# Fitting a nanobody to a charged surface of SixA

A surface rich in charged side chains is awkward to bind. Water already solvates these groups well, so a binder must replace the interactions it displaces while finding nonpolar surface to bury. The site considered here, on the phosphohistidine phosphatase SixA from Rhodobacterales, poses this problem with acidic loops, a pair of helix arginines and a phenylalanine.

Target sequence: MTLRLILMRHAKSGWDDPSLSDHERPLNKRGRQSATALGVWLRREGYFPDLVLCSDAVRTRETLDRLNLETEARVLSALYLAPPGILLQHLHQSEQMPTVLMIAHNPGIAAFAAAMIAAPGDTDFRRYPTGATSVIDLPIADWERAKTGNGSLADFIIPRQLI

Starting nanobody (VHH): QVQLVESGGGLVQAGGSLRLSCAASGFTLKTNPMRWYRQAPGKEREWVAAIYSRNGQTYYADSVKGRFTISRDNAKNTVYLQMNSLKPEDTAVYYCNVNVQISPGKWKVYWGQGTQVTVSA

Residues are numbered sequentially along each chain, not by an antibody scheme. All structures and outcomes here are computed rather than measured, so real binding may differ. Each trial is compared with the baseline, the best design so far.

## Trial 1: valine 109 to lysine

The binder's Val109, in CDR3, rests against target Asp50. With lysine in its place, predicted affinity is lower, and valine stays. The variant has no reliable modelled pose, so contacts cannot explain the loss. Evidently a nearby carboxylate does not guarantee a useful salt bridge.

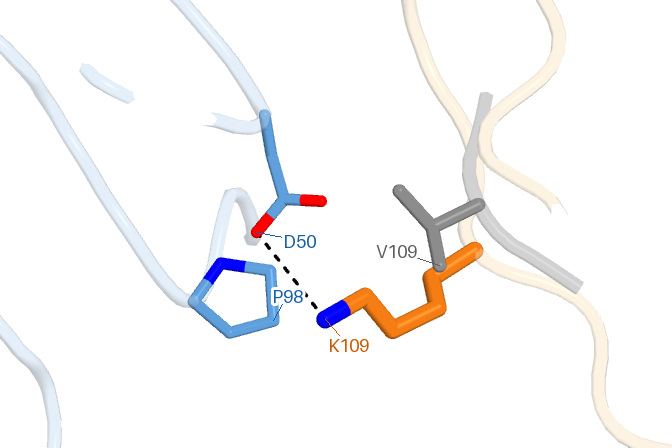
Valine 109 to lysine, with the old side chain in gray, the new one in orange, and target Asp50 and Pro98 in blue. These views use one predicted model apiece and draw its polar contacts as dashes; some don't hold up in repeat predictions, and the text doesn't count them.

## Trial 2: tyrosine 59 to asparagine

In CDR2, Tyr59 lies against target Arg43 and Arg44 and hydrogen bonds to Arg43. The asparagine variant ranks far lower and is dropped. Its placement is uncertain, but a short amide probably cannot replace the broad face that a ring offers to arginines.

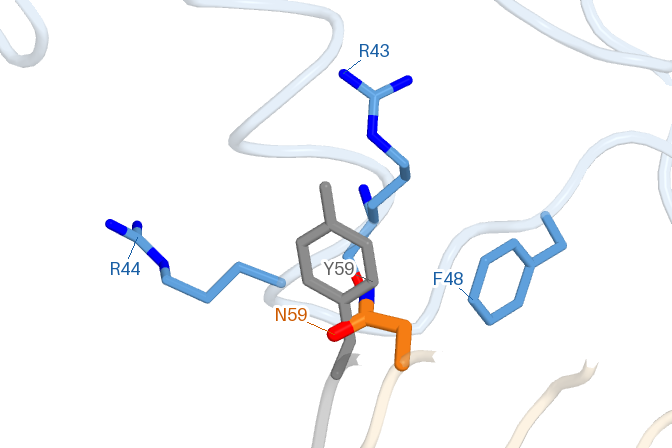
Tyrosine 59 to asparagine, beside target Arg43, Arg44 and Phe48.

## Trial 3: tyrosine 52 to serine and valine 109 to leucine

Binder Tyr52, in CDR2, contacts target Arg43, Phe48 and Glu70, while binder Val109 meets target Asp50. Predicted binding is much weaker with serine and leucine, and neither is kept. No dependable complex emerges. Serine may leave a gap or leucine may crowd its neighbours, and the trial cannot separate these effects.

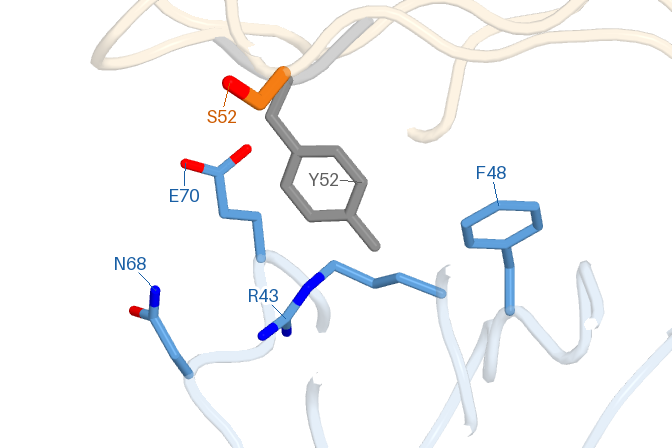
Tyrosine 52 to serine, overlaid on the baseline pose near target Arg43, Phe48 and Glu70.

## Trial 4: tyrosine 52 to lysine

Here lysine alone replaces the ring that touches target Arg43, Phe48 and Glu70. The modelled interaction gets much weaker, so tyrosine remains. The pose is unresolved, though repulsion from target Arg43 could plausibly outweigh any attraction to Glu70.

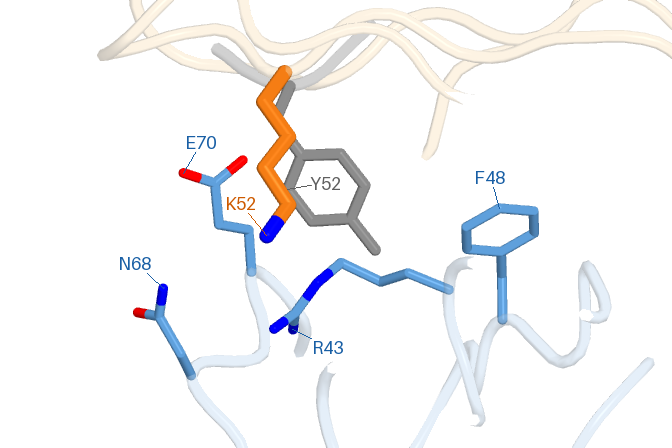
Tyrosine 52 to lysine, overlaid on the baseline pose near target Arg43, Phe48 and Glu70.

## Trial 5: glycine 105 to lysine and valine 109 to arginine

In CDR3, Gly105 only grazes target Glu72, and Val109 adjoins target Asp50. The double mutant ranks far lower and is set aside. It cannot be placed with confidence. Long basic side chains may fit poorly despite the acidic surroundings, or losing glycine may strain the loop.

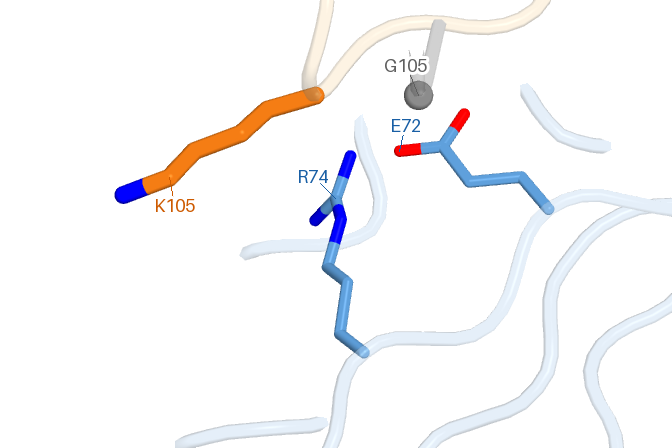
Glycine 105 to lysine, superimposed on the baseline pose beside target Glu72 and Arg74.

## Trial 6: asparagine 99 to serine

Asn99 of CDR3 hydrogen bonds to target Thr71. Predicted affinity is much lower with serine, and the baseline stands. There is no trustworthy pose to inspect, but serine may be too short to reproduce the amide's hydrogen bonding.

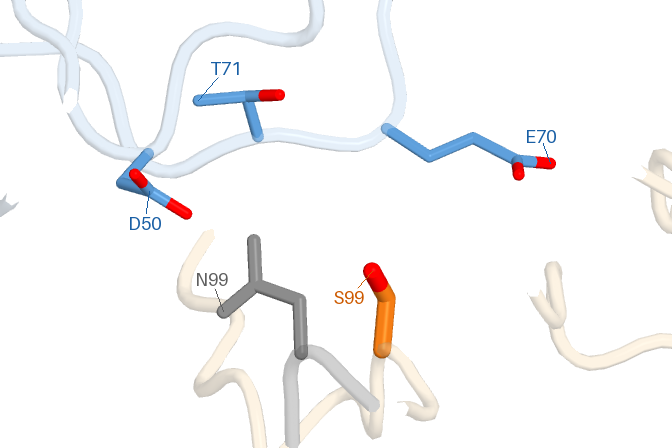
Asparagine 99 to serine, with target Asp50, Glu70 and Thr71.

## Trial 7: asparagine 32 to valine

Asn32, in CDR1, makes no persistent contact with the target. With valine, predicted binding is much stronger, and this variant becomes the baseline.

Val32 has no steady target contact either, but the interface shifts elsewhere. Binder Asn99 gains a hydrogen bond to the backbone of target Asp50, binder Lys106 forms a salt bridge with target Glu95, and binder Val109 reaches target Pro98. Binder Tyr59 loses its hydrogen bond to target Arg43. The effect is probably indirect, with the branched, nonpolar valine helping to position the binding loops.

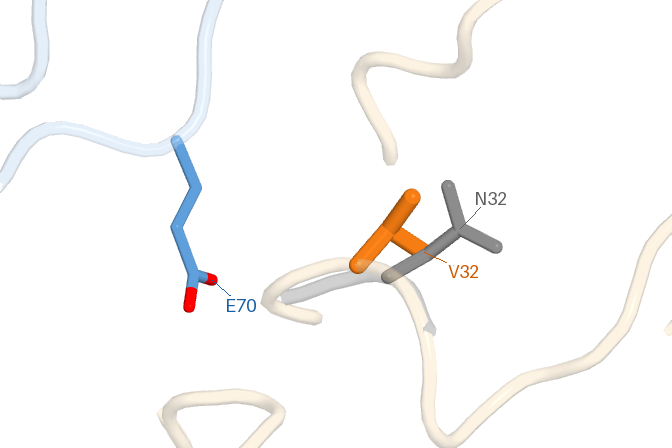
Asparagine 32 to valine, shown with target Glu70.

## Trial 8: tyrosine 59 to leucine

Binder Tyr59 still lies along target Arg43 and Arg44. On mutation to leucine, the modelled interaction gets far weaker, and tyrosine is retained. No clear pose results. Because the baseline already lacks the tyrosine's hydrogen bond, the loss suggests that the flat ring itself matters.

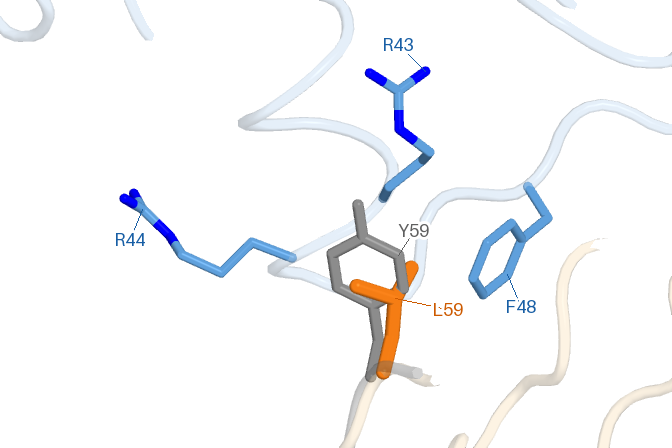
Tyrosine 59 to leucine, beside target Arg43, Arg44 and Phe48.

## Trial 9: asparagine 99 to glutamate

Binder Asn99 now hydrogen bonds to target Thr71 and the backbone of Asp50. Glutamate ranks far lower and is discarded. Its contacts are uncertain, but it is longer, cannot donate hydrogen bonds when charged, and would bring a carboxylate close to the target's acids.

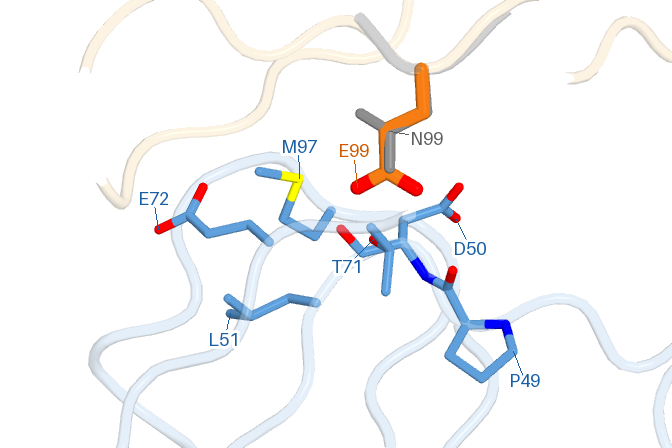
Asparagine 99 to glutamate, overlaid on the baseline pose near target Asp50, Thr71 and Glu72.

## Trial 10: tyrosine 52 to leucine and asparagine 55 to aspartate

In CDR2, Tyr52 touches target Arg43, Phe48 and Glu70, whereas Asn55 has no lasting partner on the target. Predicted affinity is higher, and both mutations enter the baseline.

Leu52 keeps only the contact with target Arg43, and Asp55 makes no steady contact. Leucine may supply nonpolar bulk that serine lacks, without lysine's charge. Aspartate could instead be helping through loop shape or overall charge, so neither mutation can take the credit alone.

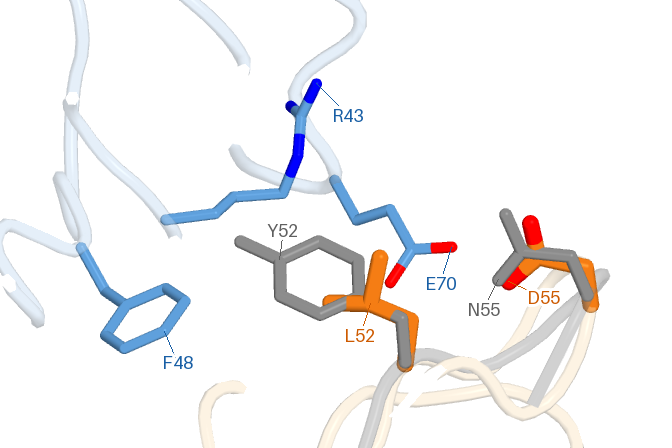
Tyrosine 52 to leucine and asparagine 55 to aspartate, with target Arg43, Phe48 and Glu70.

## Trial 11: lysine 106 to asparagine

Lys106 of CDR3 forms a salt bridge with target Glu95 but also sits near the positive charge of target Arg74. Asparagine gives weaker predicted binding, so lysine stays. Asn106 has no regular target contact, and binder Trp107 loses a backbone hydrogen bond to target Glu72. The salt bridge seems worth the nearby repulsion, perhaps because it also steadies the loop.

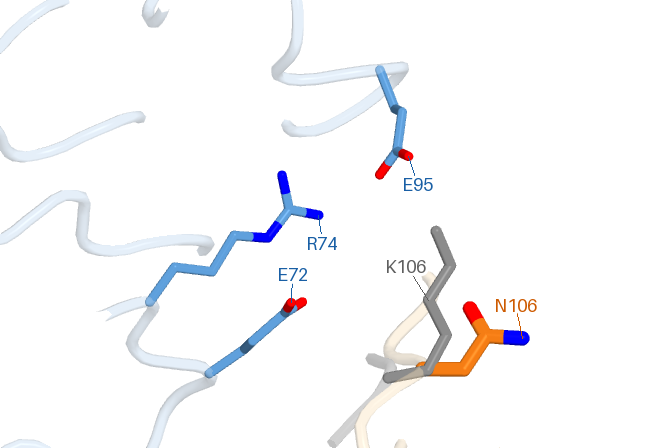
Lysine 106 to asparagine, with target Glu72, Arg74 and Glu95.

## Trial 12: tyrosine 59 to asparagine and glycine 105 to aspartate

Binder Tyr59 leans on target Arg43 and Arg44, and binder Gly105 brushes target Glu72. Together the mutations rank far lower, leaving the baseline unchanged. The complex is poorly defined. Asn59 was costly alone in trial 2 and may account for this result, so the effect of Asp105 is unknown.

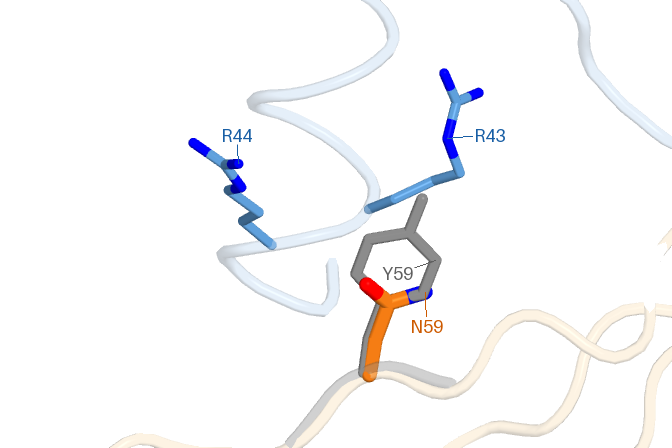
Tyrosine 59 to asparagine, superimposed on the baseline pose beside target Arg43 and Arg44.

## Trial 13: asparagine 99 to arginine

Arginine replaces the binder amide that links target Thr71 and the Asp50 backbone. Predicted affinity is far lower, and asparagine is kept. No convincing pose is found. Since small, acidic and basic replacements all fare badly, this position probably depends on size and hydrogen bond geometry more than on charge.

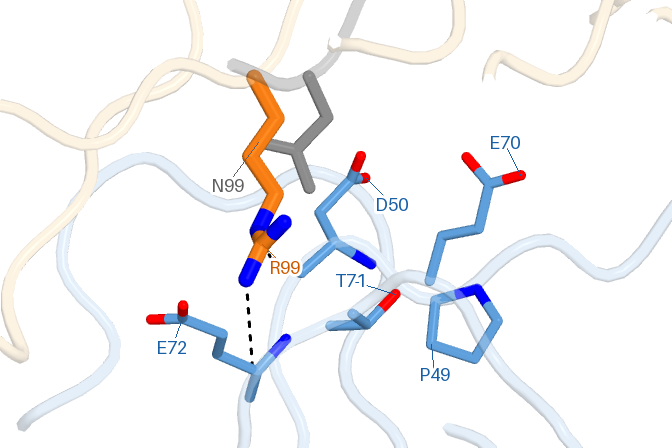
Asparagine 99 to arginine, among target Asp50, Glu70, Thr71 and Glu72.

## Trial 14: serine 53 to glycine

Ser53, in CDR2, hydrogen bonds to target Glu70 through both its backbone and its side chain. The modelled interaction gets stronger with glycine, which joins the baseline. Only the backbone bond remains, so the contacts do not explain the gain. Glycine may let the loop adopt a more comfortable conformation around the glutamate.

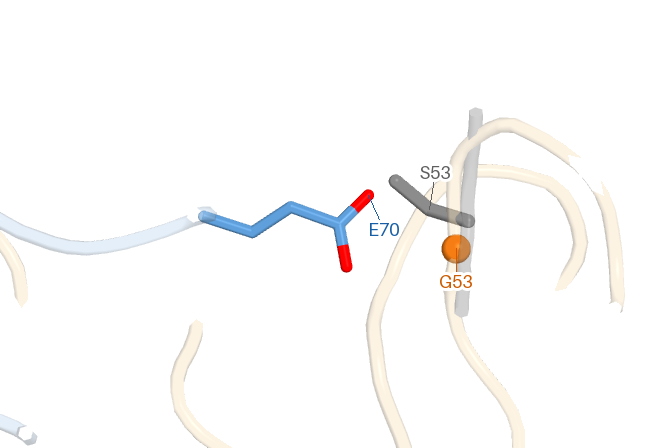
Serine 53 to glycine, beside target Glu70.

## Trial 15: tyrosine 59 to tryptophan and tryptophan 107 to asparagine

Binder Tyr59 contacts target Arg43 and Arg44. Trp107 of CDR3 covers target Glu70, Thr71 and Glu72, with a backbone hydrogen bond to Glu72. Predicted binding is much weaker, and neither mutation is carried forward.

Trp59 keeps the arginine contacts and adds target Val40, but Asn107 merely touches target Glu72. Binder Asn99 loses its bond to target Thr71, and binder Lys106 parts from target Glu95 and Arg74. The losses cluster in CDR3, suggesting that the Trp107 ring seats this loop, although Trp59 may also contribute.

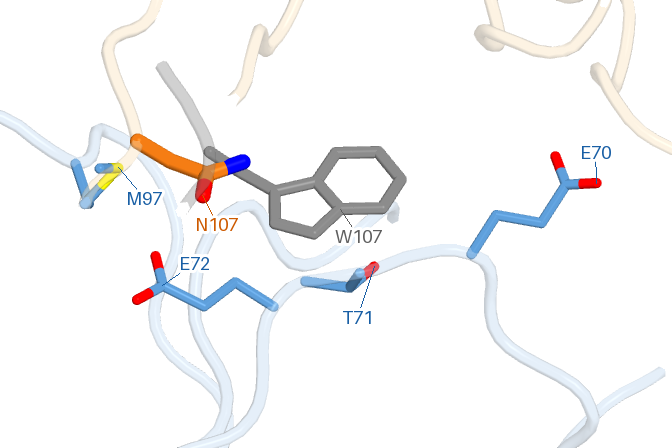
Tryptophan 107 to asparagine, with target Glu70, Thr71, Glu72 and Met97.

## The design with Val32, Leu52, Gly53 and Asp55

The best design combines asparagine 32 to valine, tyrosine 52 to leucine, serine 53 to glycine and asparagine 55 to aspartate. It ranks far higher than the start, and its interface is confidently predicted.

Final sequence: QVQLVESGGGLVQAGGSLRLSCAASGFTLKTVPMRWYRQAPGKEREWVAAILGRDGQTYYADSVKGRFTISRDNAKNTVYLQMNSLKPEDTAVYYCNVNVQISPGKWKVYWGQGTQVTVSA

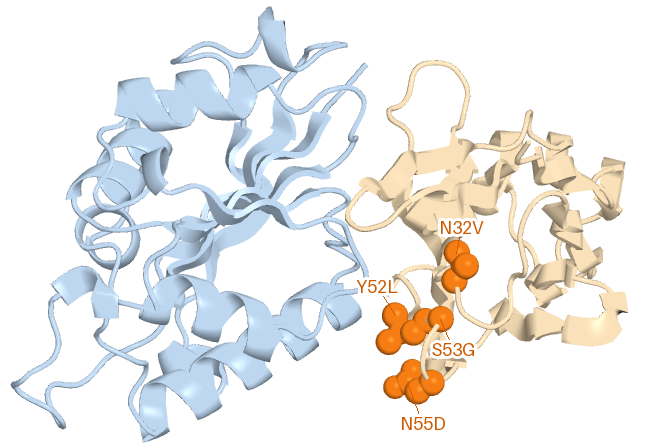
The whole final complex, with the target in pale blue, the binder in pale orange and side chains that differ from the start as orange spheres.

## What this target wants from a binder

The predictions favor broad side chains laid over charged ones, supported by well-placed polar groups. On the binder, that means tyrosine at 59 against target Arg43 and Arg44, and probably tryptophan at 107 across target Glu70 to Glu72. It also means asparagine at 99 for target Thr71 and the Asp50 backbone, lysine at 106 for target Glu95, and compact valine at 109 against target Asp50 and Pro98.

Other modelled contacts are untested by mutation. Binder Arg35, Trp47 and Ala50 surround target Phe48, while binder Arg35 and Arg54 form salt bridges with target Asp50 and Glu70, respectively.

Around this core, the predictions favor binder residues that may tune loop shape: valine at 32, glycine at 53, and leucine at 52 together with aspartate at 55. They disfavor removing the ring at 59, replacing the amide at 99, and adding lysine at 52 or 109 simply because a target acid lies nearby.